# Editing a nanobody against an Asp23/Gls24 family protein

The target is the Asp23/Gls24 family envelope stress response protein from *Boudabousia liubingyangii*.

Target sequence: MAARAMNNTVRAATAEAFEVPTAAVSVSMQQDEAPLHVRVTTALPDKALASGTDLVTVLTTKRAALQPRLTHLLGAEVGTLDLTVASIYHPHEKEVTPTQRNRVE

Starting nanobody, numbered sequentially: EVKLVESGGGLVQPGGSLRLSCAASGSIFSFFQMGWYRQTPGKQRDLVADIYLGGYIRYGDSVKGRFTISRDNTKNTVYLQMNSLKPEDTAVYYCYGITQQARRYWGQGTQVTVSS

This is the structural model for those sequences.
């Protein structure tokens, strides 16, 4: 699998797992030989924090699910999956604030 | 070695105020998340408040409106202003920090006692 295709696969799978846009995900990995060492920087959606859990629990759970999925998708063993959270993603649309009159449009 | 050092605990009368501080020493990195849990004997630690590098804040239900968390990113320090203290706020308060890689650090705790 070409290096660009592997990076895109990791970005897409990570974005899906974290429920963030792919633009919020950056990937770096060594592609010479397995086991692969994959480094991912991602945003974390704000709803992941509103559940009363903490970042350690969220990332541990996500890593545990994502690492074997990447091994499957890439066709090569992922030896390490290093996740870094760079920001909080707010998926809120630009909805009308409470001070604006409601209109049937 | 990274250490979180709490200060500002003590004995205070009901209705009083205290300000807790927690500074990271020996650290050359910023924490993504910093905050406070508290624990009474025989119970699990409960979230008091935490604050994220981007300014997102959470409060426990029992302290909302009375406590205010803030951070000084240049000093890698988090503060907890506790107003309108009640006997139910009596606990050991633990500072914690979580790195961008989800590595957790705990302080040793500081006692807060609210009693007349």
């Amino acid at each position: 699998m070409a290096a660009r295709a592997m990076n895109n696969t990791v970005r897409a799978a990570t974005a899906e797992a974290f429920e963030v846009p792919t633009a919020a995900v950056s990937v770096s990995m060594q592609q010479d030989e397995a086991p692969l060492h994959v480094r991912v920087t991602t945003a974390l959606p704000d709803k992941a924090l509103a559940s009363g859990t903490d970042l350690v629990t969220v990332l541990t759970t996500k890593r545990a699910a994502l690492q074997p999925r990447l091994t499957h998708l890439l066709g090569a063993e992922v030896g390490t999956l290093d996740l870094t959270v760079a920001s909080i993603y707010h998926p809120h649309e630009k909805e009308v604030t409470p001070t604006q009159r409601n209109r049937v449009e | 070695e990274v250490k979180l050092v709490e200060s500002g605990g003590g004995l205070v009368q009901p209705g009083g105020s205290l300000r807790l501080s927690c500074a990271a020493s020996g650290s050359i990195f910023s924490f993504f998340q910093m905050g406070w849990y508290r624990q009474t004997p025989g119970k699990q630690r409960d979230l008091v408040a935490d604050i994220y590098l981007g300014g997102y804040i959470r409060y426990g239900d029992s302290v909302k409106g009375r406590f205010t968390i803030s951070r000084d990113n240049t000093k890698n320090t988090v503060y907890l202003q506790m107003n309108s203290l009640k006997p139910e706020d009596t606990a050991v308060y633990y500072c914690y920090g979580i790195t961008q890689q989800a590595r957790r650090y705990w302080g040793q705790g500081t006692q807060v006692t609210v009693s007349s």

All structures and outcomes here are computed predictions, untested by experiment.

## Around target L49 and D54

The first step is Y52N/Y56T/R104G. Both binder tyrosines rest against target L49 and I88, while R104 forms a salt bridge with target D54 and touches V56. These edits should make binding far weaker than in the parent, the best design so far. No reliable complex emerges, perhaps because two rings and a charge pair disappear together.

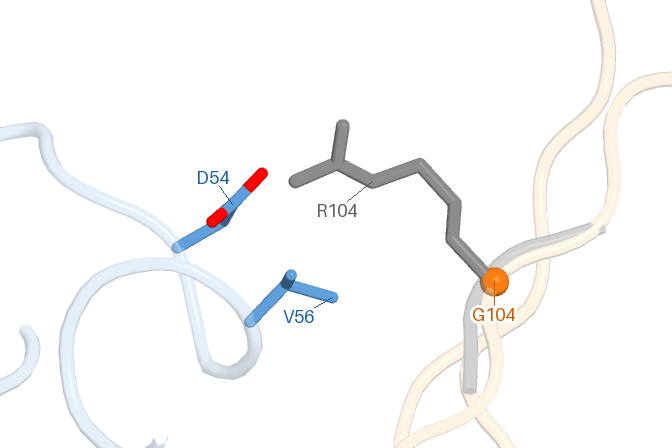
R104G overlaid on the parent's pose, with the old side chain gray, the new orange, and target D54 and V56 blue. The close-ups each come from a single predicted structure, whose polar contacts are dashed; some don't hold up in repeat predictions, and the text doesn't count them.

Y52H/Q101W/R104H revisits two of those positions and replaces Q101, which hydrogen-bonds to target T84. Predicted binding is far weaker than the parent's. The variant's placement is uncertain, but mostly uncharged histidine probably makes a poor partner for target D54.

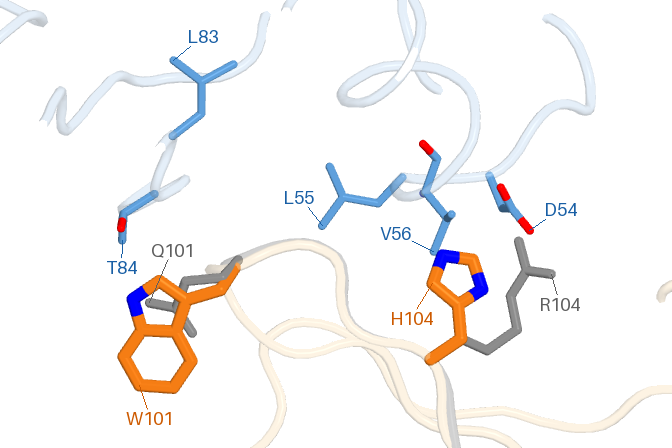
Q101W/R104H overlaid near target D54, V56 and T84.

## Between target L55 and V85

In F32Y/Y52L/I98V, the original F32 touches target L55, V85, S87 and I88, and I98 lies against target D54, L55 and V56. The prediction is strongly unfavorable. No contacts can be trusted, though tyrosine's hydroxyl may be costly to bury among these mostly nonpolar residues.

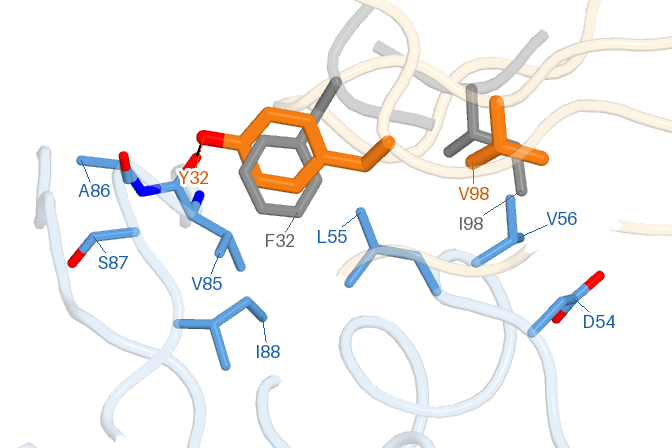
F32Y/I98V beside target L55, V56 and I88.

F32M/T99S/Q100M alters F32 again, along with T99, which grazes target L55, and Q100, which touches target T84 and hydrogen-bonds to the V85 backbone. The expected effect is a large reduction in binding. No convincing arrangement appears, possibly because flexible methionine cannot stand in for a flat ring.

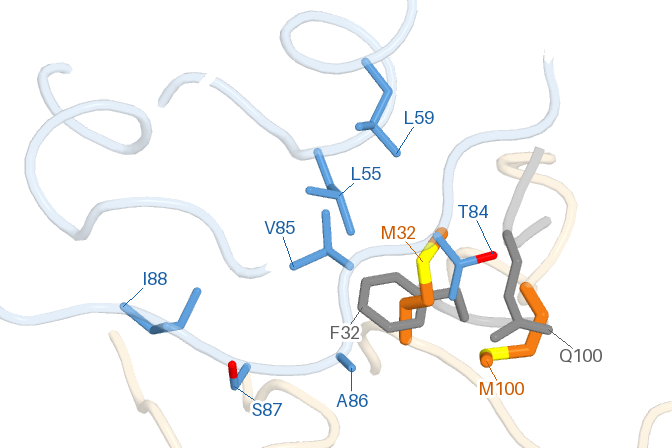
F32M/Q100M beside target L55, T84 and V85.

F32E/Q100N/R104H changes the binder's partners for target L55, V85 and D54. These edits should weaken binding greatly. The complex is unresolved, and burying glutamate's charge is one plausible obstacle.

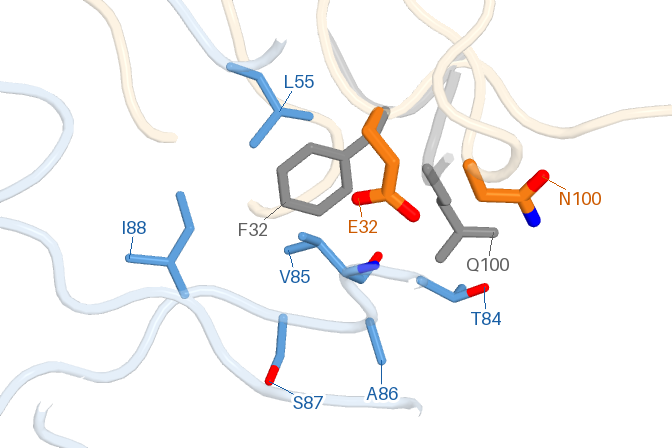
F32E/Q100N overlaid near target L55, V85 and I88.

I98V/Q100I/R104Y stays within CDR3, the third binding loop, where it meets target D54 to V56, T84 and V85. Modelled affinity falls far below the parent's. There is no dependable structure, but tyrosine cannot keep the salt bridge, which may matter.

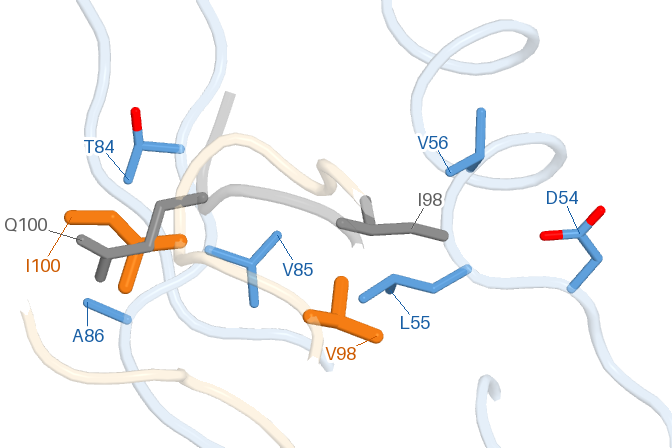
Q100I/I98V beside target L55, V56 and V85.

S30R/G55Q/Q100R changes two residues with no consistent target contact, plus the glutamine against target T84 and V85. The prediction is favorable, and this variant becomes the parent.

Binder R100 keeps the backbone pairing with target V85 and adds a hydrogen bond to the A86 backbone, while binder R30 and Q55 make no lasting contact. Binder L53 now meets target S87 and I88, and binder F32 trades target S87 for L49, which binder Y56 releases. Arginine's reach and hydrogen-bond donors may suit this exposed backbone, though the edits share the credit.

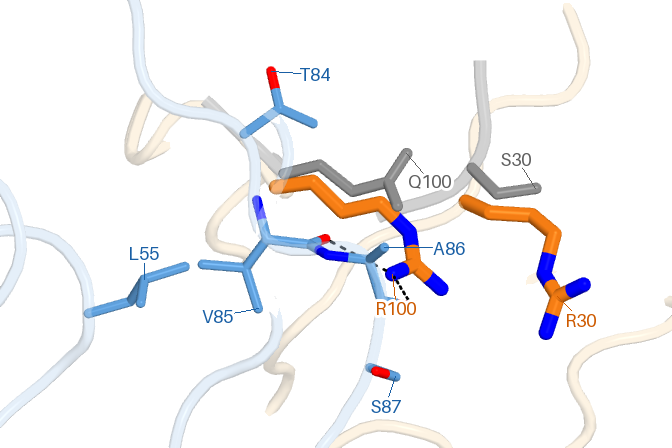
Q100R/S30R with target T84, V85 and A86.

## Along the helix at target V56 and L59

F32L/Y56I/I98L replaces the ring touching target L49, L55, V85 and I88, the tyrosine now against target I88 and hydrogen-bonded to H90, and the isoleucine beside target V56. The computed effect is a large reduction in binding. No credible complex forms although all three replacements are hydrophobic, suggesting that shape matters too.

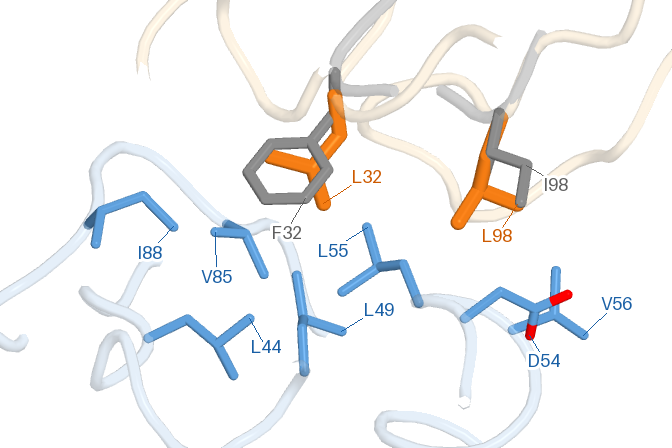
F32L/I98L overlaid near target L49, L55 and V56.

Y56Q/I98M/A102Y revisits two of those sites and enlarges A102, which nestles against target L55, V56 and L59. These edits should make binding much weaker. The geometry is uncertain, but tyrosine may crowd the helix where alanine fits.

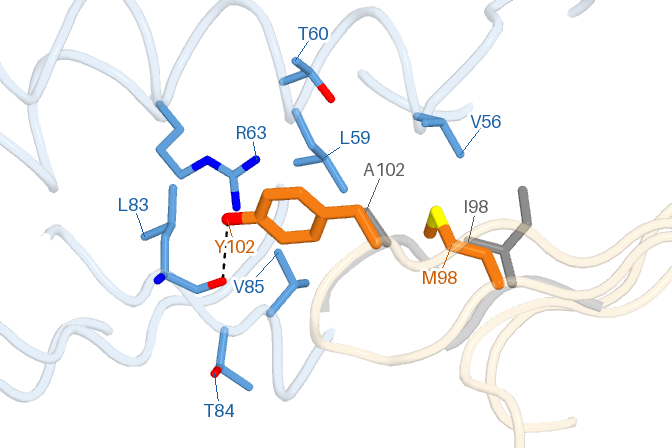
A102Y/I98M beside target V56, L59 and R63.

Y52W/A102I/R104H changes that alanine, the tyrosine on target L49 and the arginine paired with target D54. Predicted affinity is far below the parent's. The binder finds no clear placement, with added bulk and lost charge both possible causes.

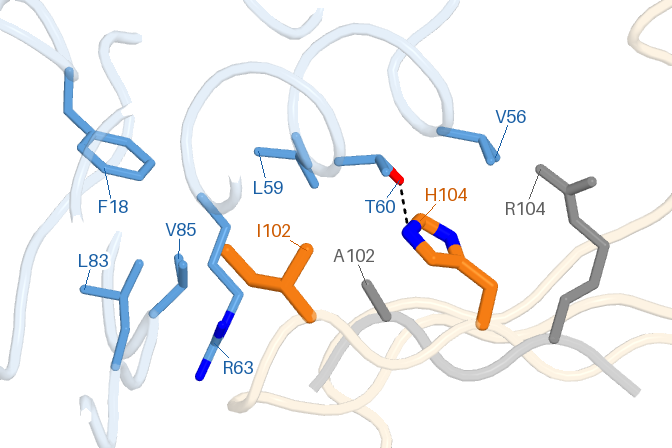
A102I/R104H beside target V56, L59 and V85.

## Target V85 and the stretch around L49

Y52F/R100K/R104K makes conservative swaps at residues contacting target L49, V85 and A86, and D54, respectively. The prediction is unfavorable.

Binder F52 still touches target L49, and binder K104 keeps the salt bridge. Binder K100 retains the backbone pairing but loses arginine's additional hydrogen bonds to target V85 and A86. Binder Y56 also moves from target H90 to L49, and binder F32 from target L49 to L44. The lost hydrogen bonds may explain the decline.

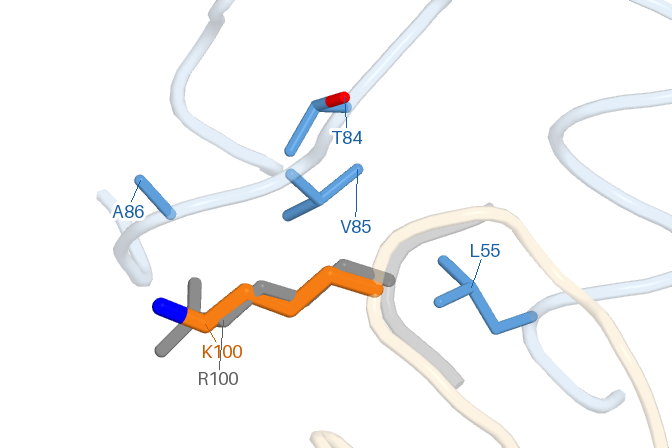
R100K near target V85 and A86, with the parent overlaid on the new pose.

Y52F/Y56N/R100Q changes the tyrosines facing target L49, I88 and H90 and restores glutamine beside target V85. The expected effect is a large reduction in binding.

The binder shifts, with its F52 on target L49, L55 and I88, its N56 on target L49, and its Q100 touching only target T84. Binder F32 leaves target L49, and binder R58 swaps its bond to that residue's backbone for one to target G52. Losing the pairing with target V85 probably hurts, but glutamine made that pairing in the starting design, so the combination seems responsible.

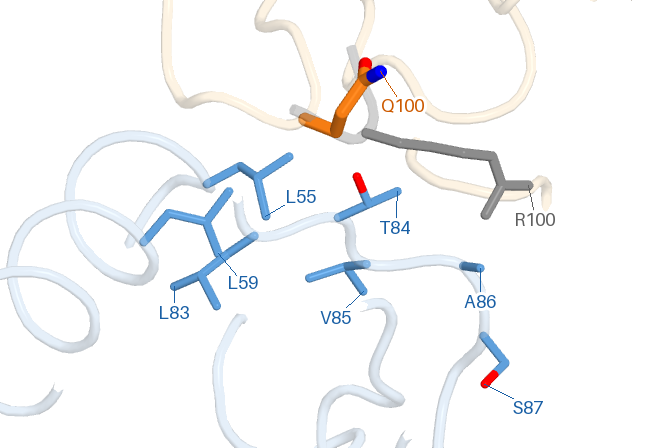
R100Q beside target T84, V85 and A86.

Y56L/R58H/I98V replaces the tyrosine on target I88 and H90, the arginine hydrogen-bonded to the target backbone at L49 and T53, and the isoleucine on target D54 to V56. These edits should make binding far tighter, and the variant becomes the parent.

In a shifted pose, binder L56 meets target L49. Binder H58 keeps the bond to target L49 and lies against A50 and S51, while binder V98 holds target L55 and V56. Binder F32 gains target L44 and S87, binder Q33 reaches target L55, and binder A102 withdraws from target L55 and V56. Smaller side chains may let the surfaces settle together better. I98V also appeared in two much poorer variants, so any benefit depends on its company.

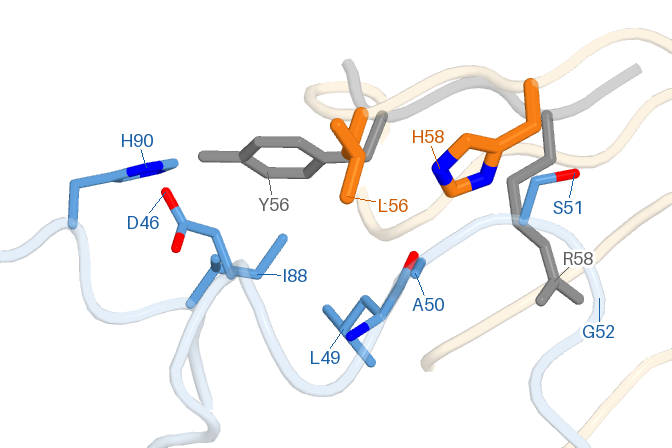
R58H/Y56L beside target L49, A50 and S51.

## The nonpolar patch around target L44 and I88

F32L/H58N/R104T changes the ring spanning this patch, the histidine on target L49 to S51, and the partner of target D54. Computed affinity is far lower than the parent's. No reliable contacts emerge, but leucine may cover the patch less well, and threonine cannot form a salt bridge.

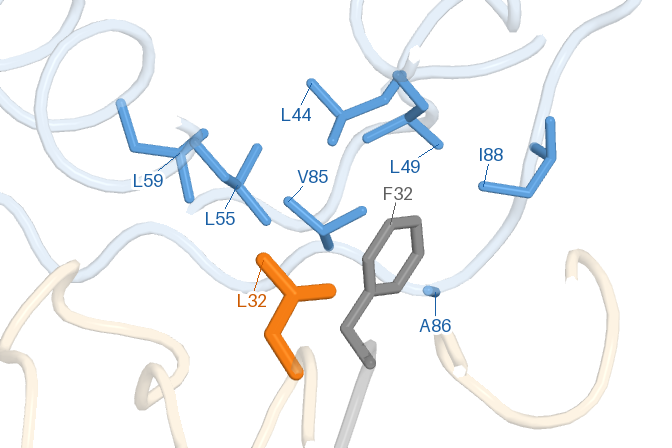
F32L among target L44, L49, L55 and I88.

L56W/Q101L/R104F replaces the binder's contacts with target L49, T84 and D54. The prediction is strongly unfavorable. The binding mode is unclear, though offering nonpolar side chains to two polar partners is a likely cost.

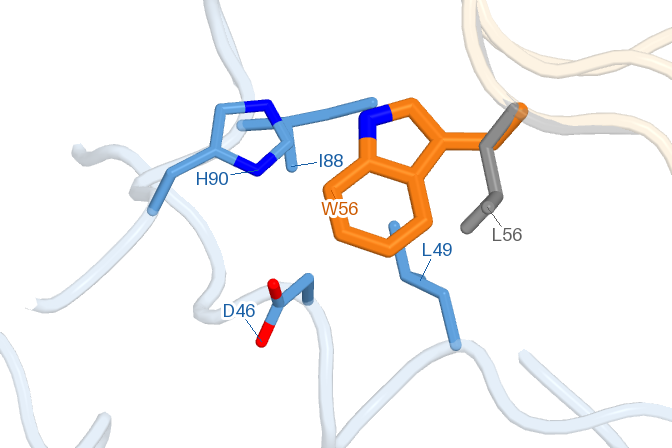
L56W overlaid near target L49, I88 and H90.

F32K/R100Q/Q101M alters the central ring and the residues hydrogen-bonded to target T84 through A86. The modelled effect is a large reduction in binding. No trustworthy complex results, plausibly because lysine brings charge into the patch while polar contacts are lost nearby.

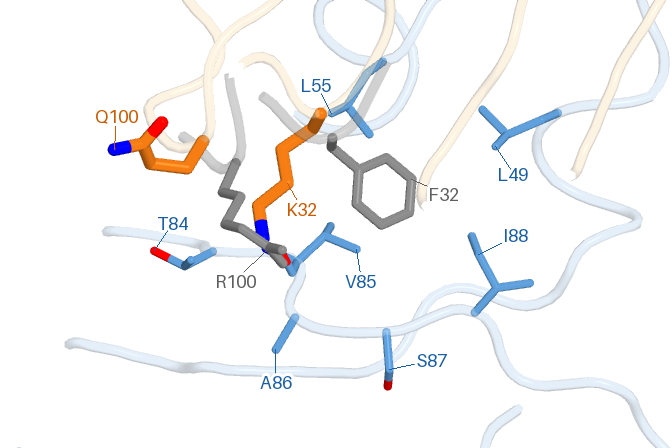
F32K/R100Q beside target L55, V85 and A86.

F32Y/L56T/H58D changes the same ring and two other residues touching target L49. These edits should make binding far weaker. Without a dependable structure the cause is uncertain, but each adds polarity or charge beside a hydrophobic surface.

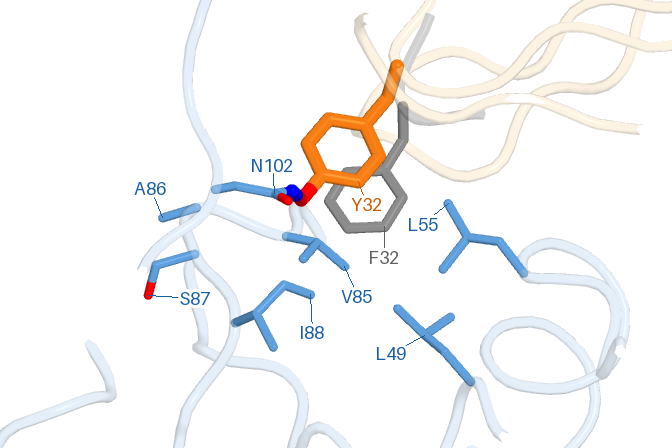
F32Y among target L49, L55, V85 and I88.

## The whole interface

The best design carries S30R/G55Q/Y56L/R58H/I98V/Q100R. Its interface is modelled with confidence, and it is predicted to bind far better than the starting nanobody.

Final sequence: EVKLVESGGGLVQPGGSLRLSCAASGSIFRFFQMGWYRQTPGKQRDLVADIYLGQLIHYGDSVKGRFTISRDNTKNTVYLQMNSLKPEDTAVYYCYGVTRQARRYWGQGTQVTVSS

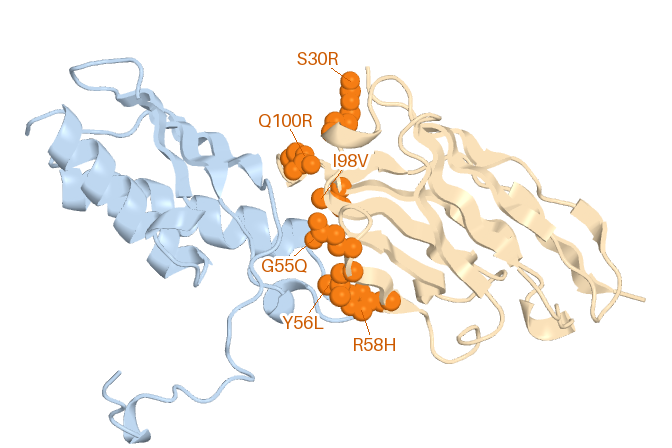
The final complex, with the target pale blue, the binder pale orange and the changed side chains as orange spheres.

The predictions favor phenylalanine at binder position 32, covering target L44, L49, L55, V85 and I88. Around it they favor Y52 and L56 on target L49, H58 bonding to that residue's backbone, L53 and Q55 on target I88, and compact V98 and A102 against the target helix.

Polar binder residues complete the interface: R100 bonds to the target backbone at V85 and A86, Q101 to target T84, and positively charged R104 pairs with target D54.

Because edits always came in groups, these preferences remain inferences. Still, the predictions argue against replacing binder F32, enlarging A102, making Q101 nonpolar or removing the charge at position 104.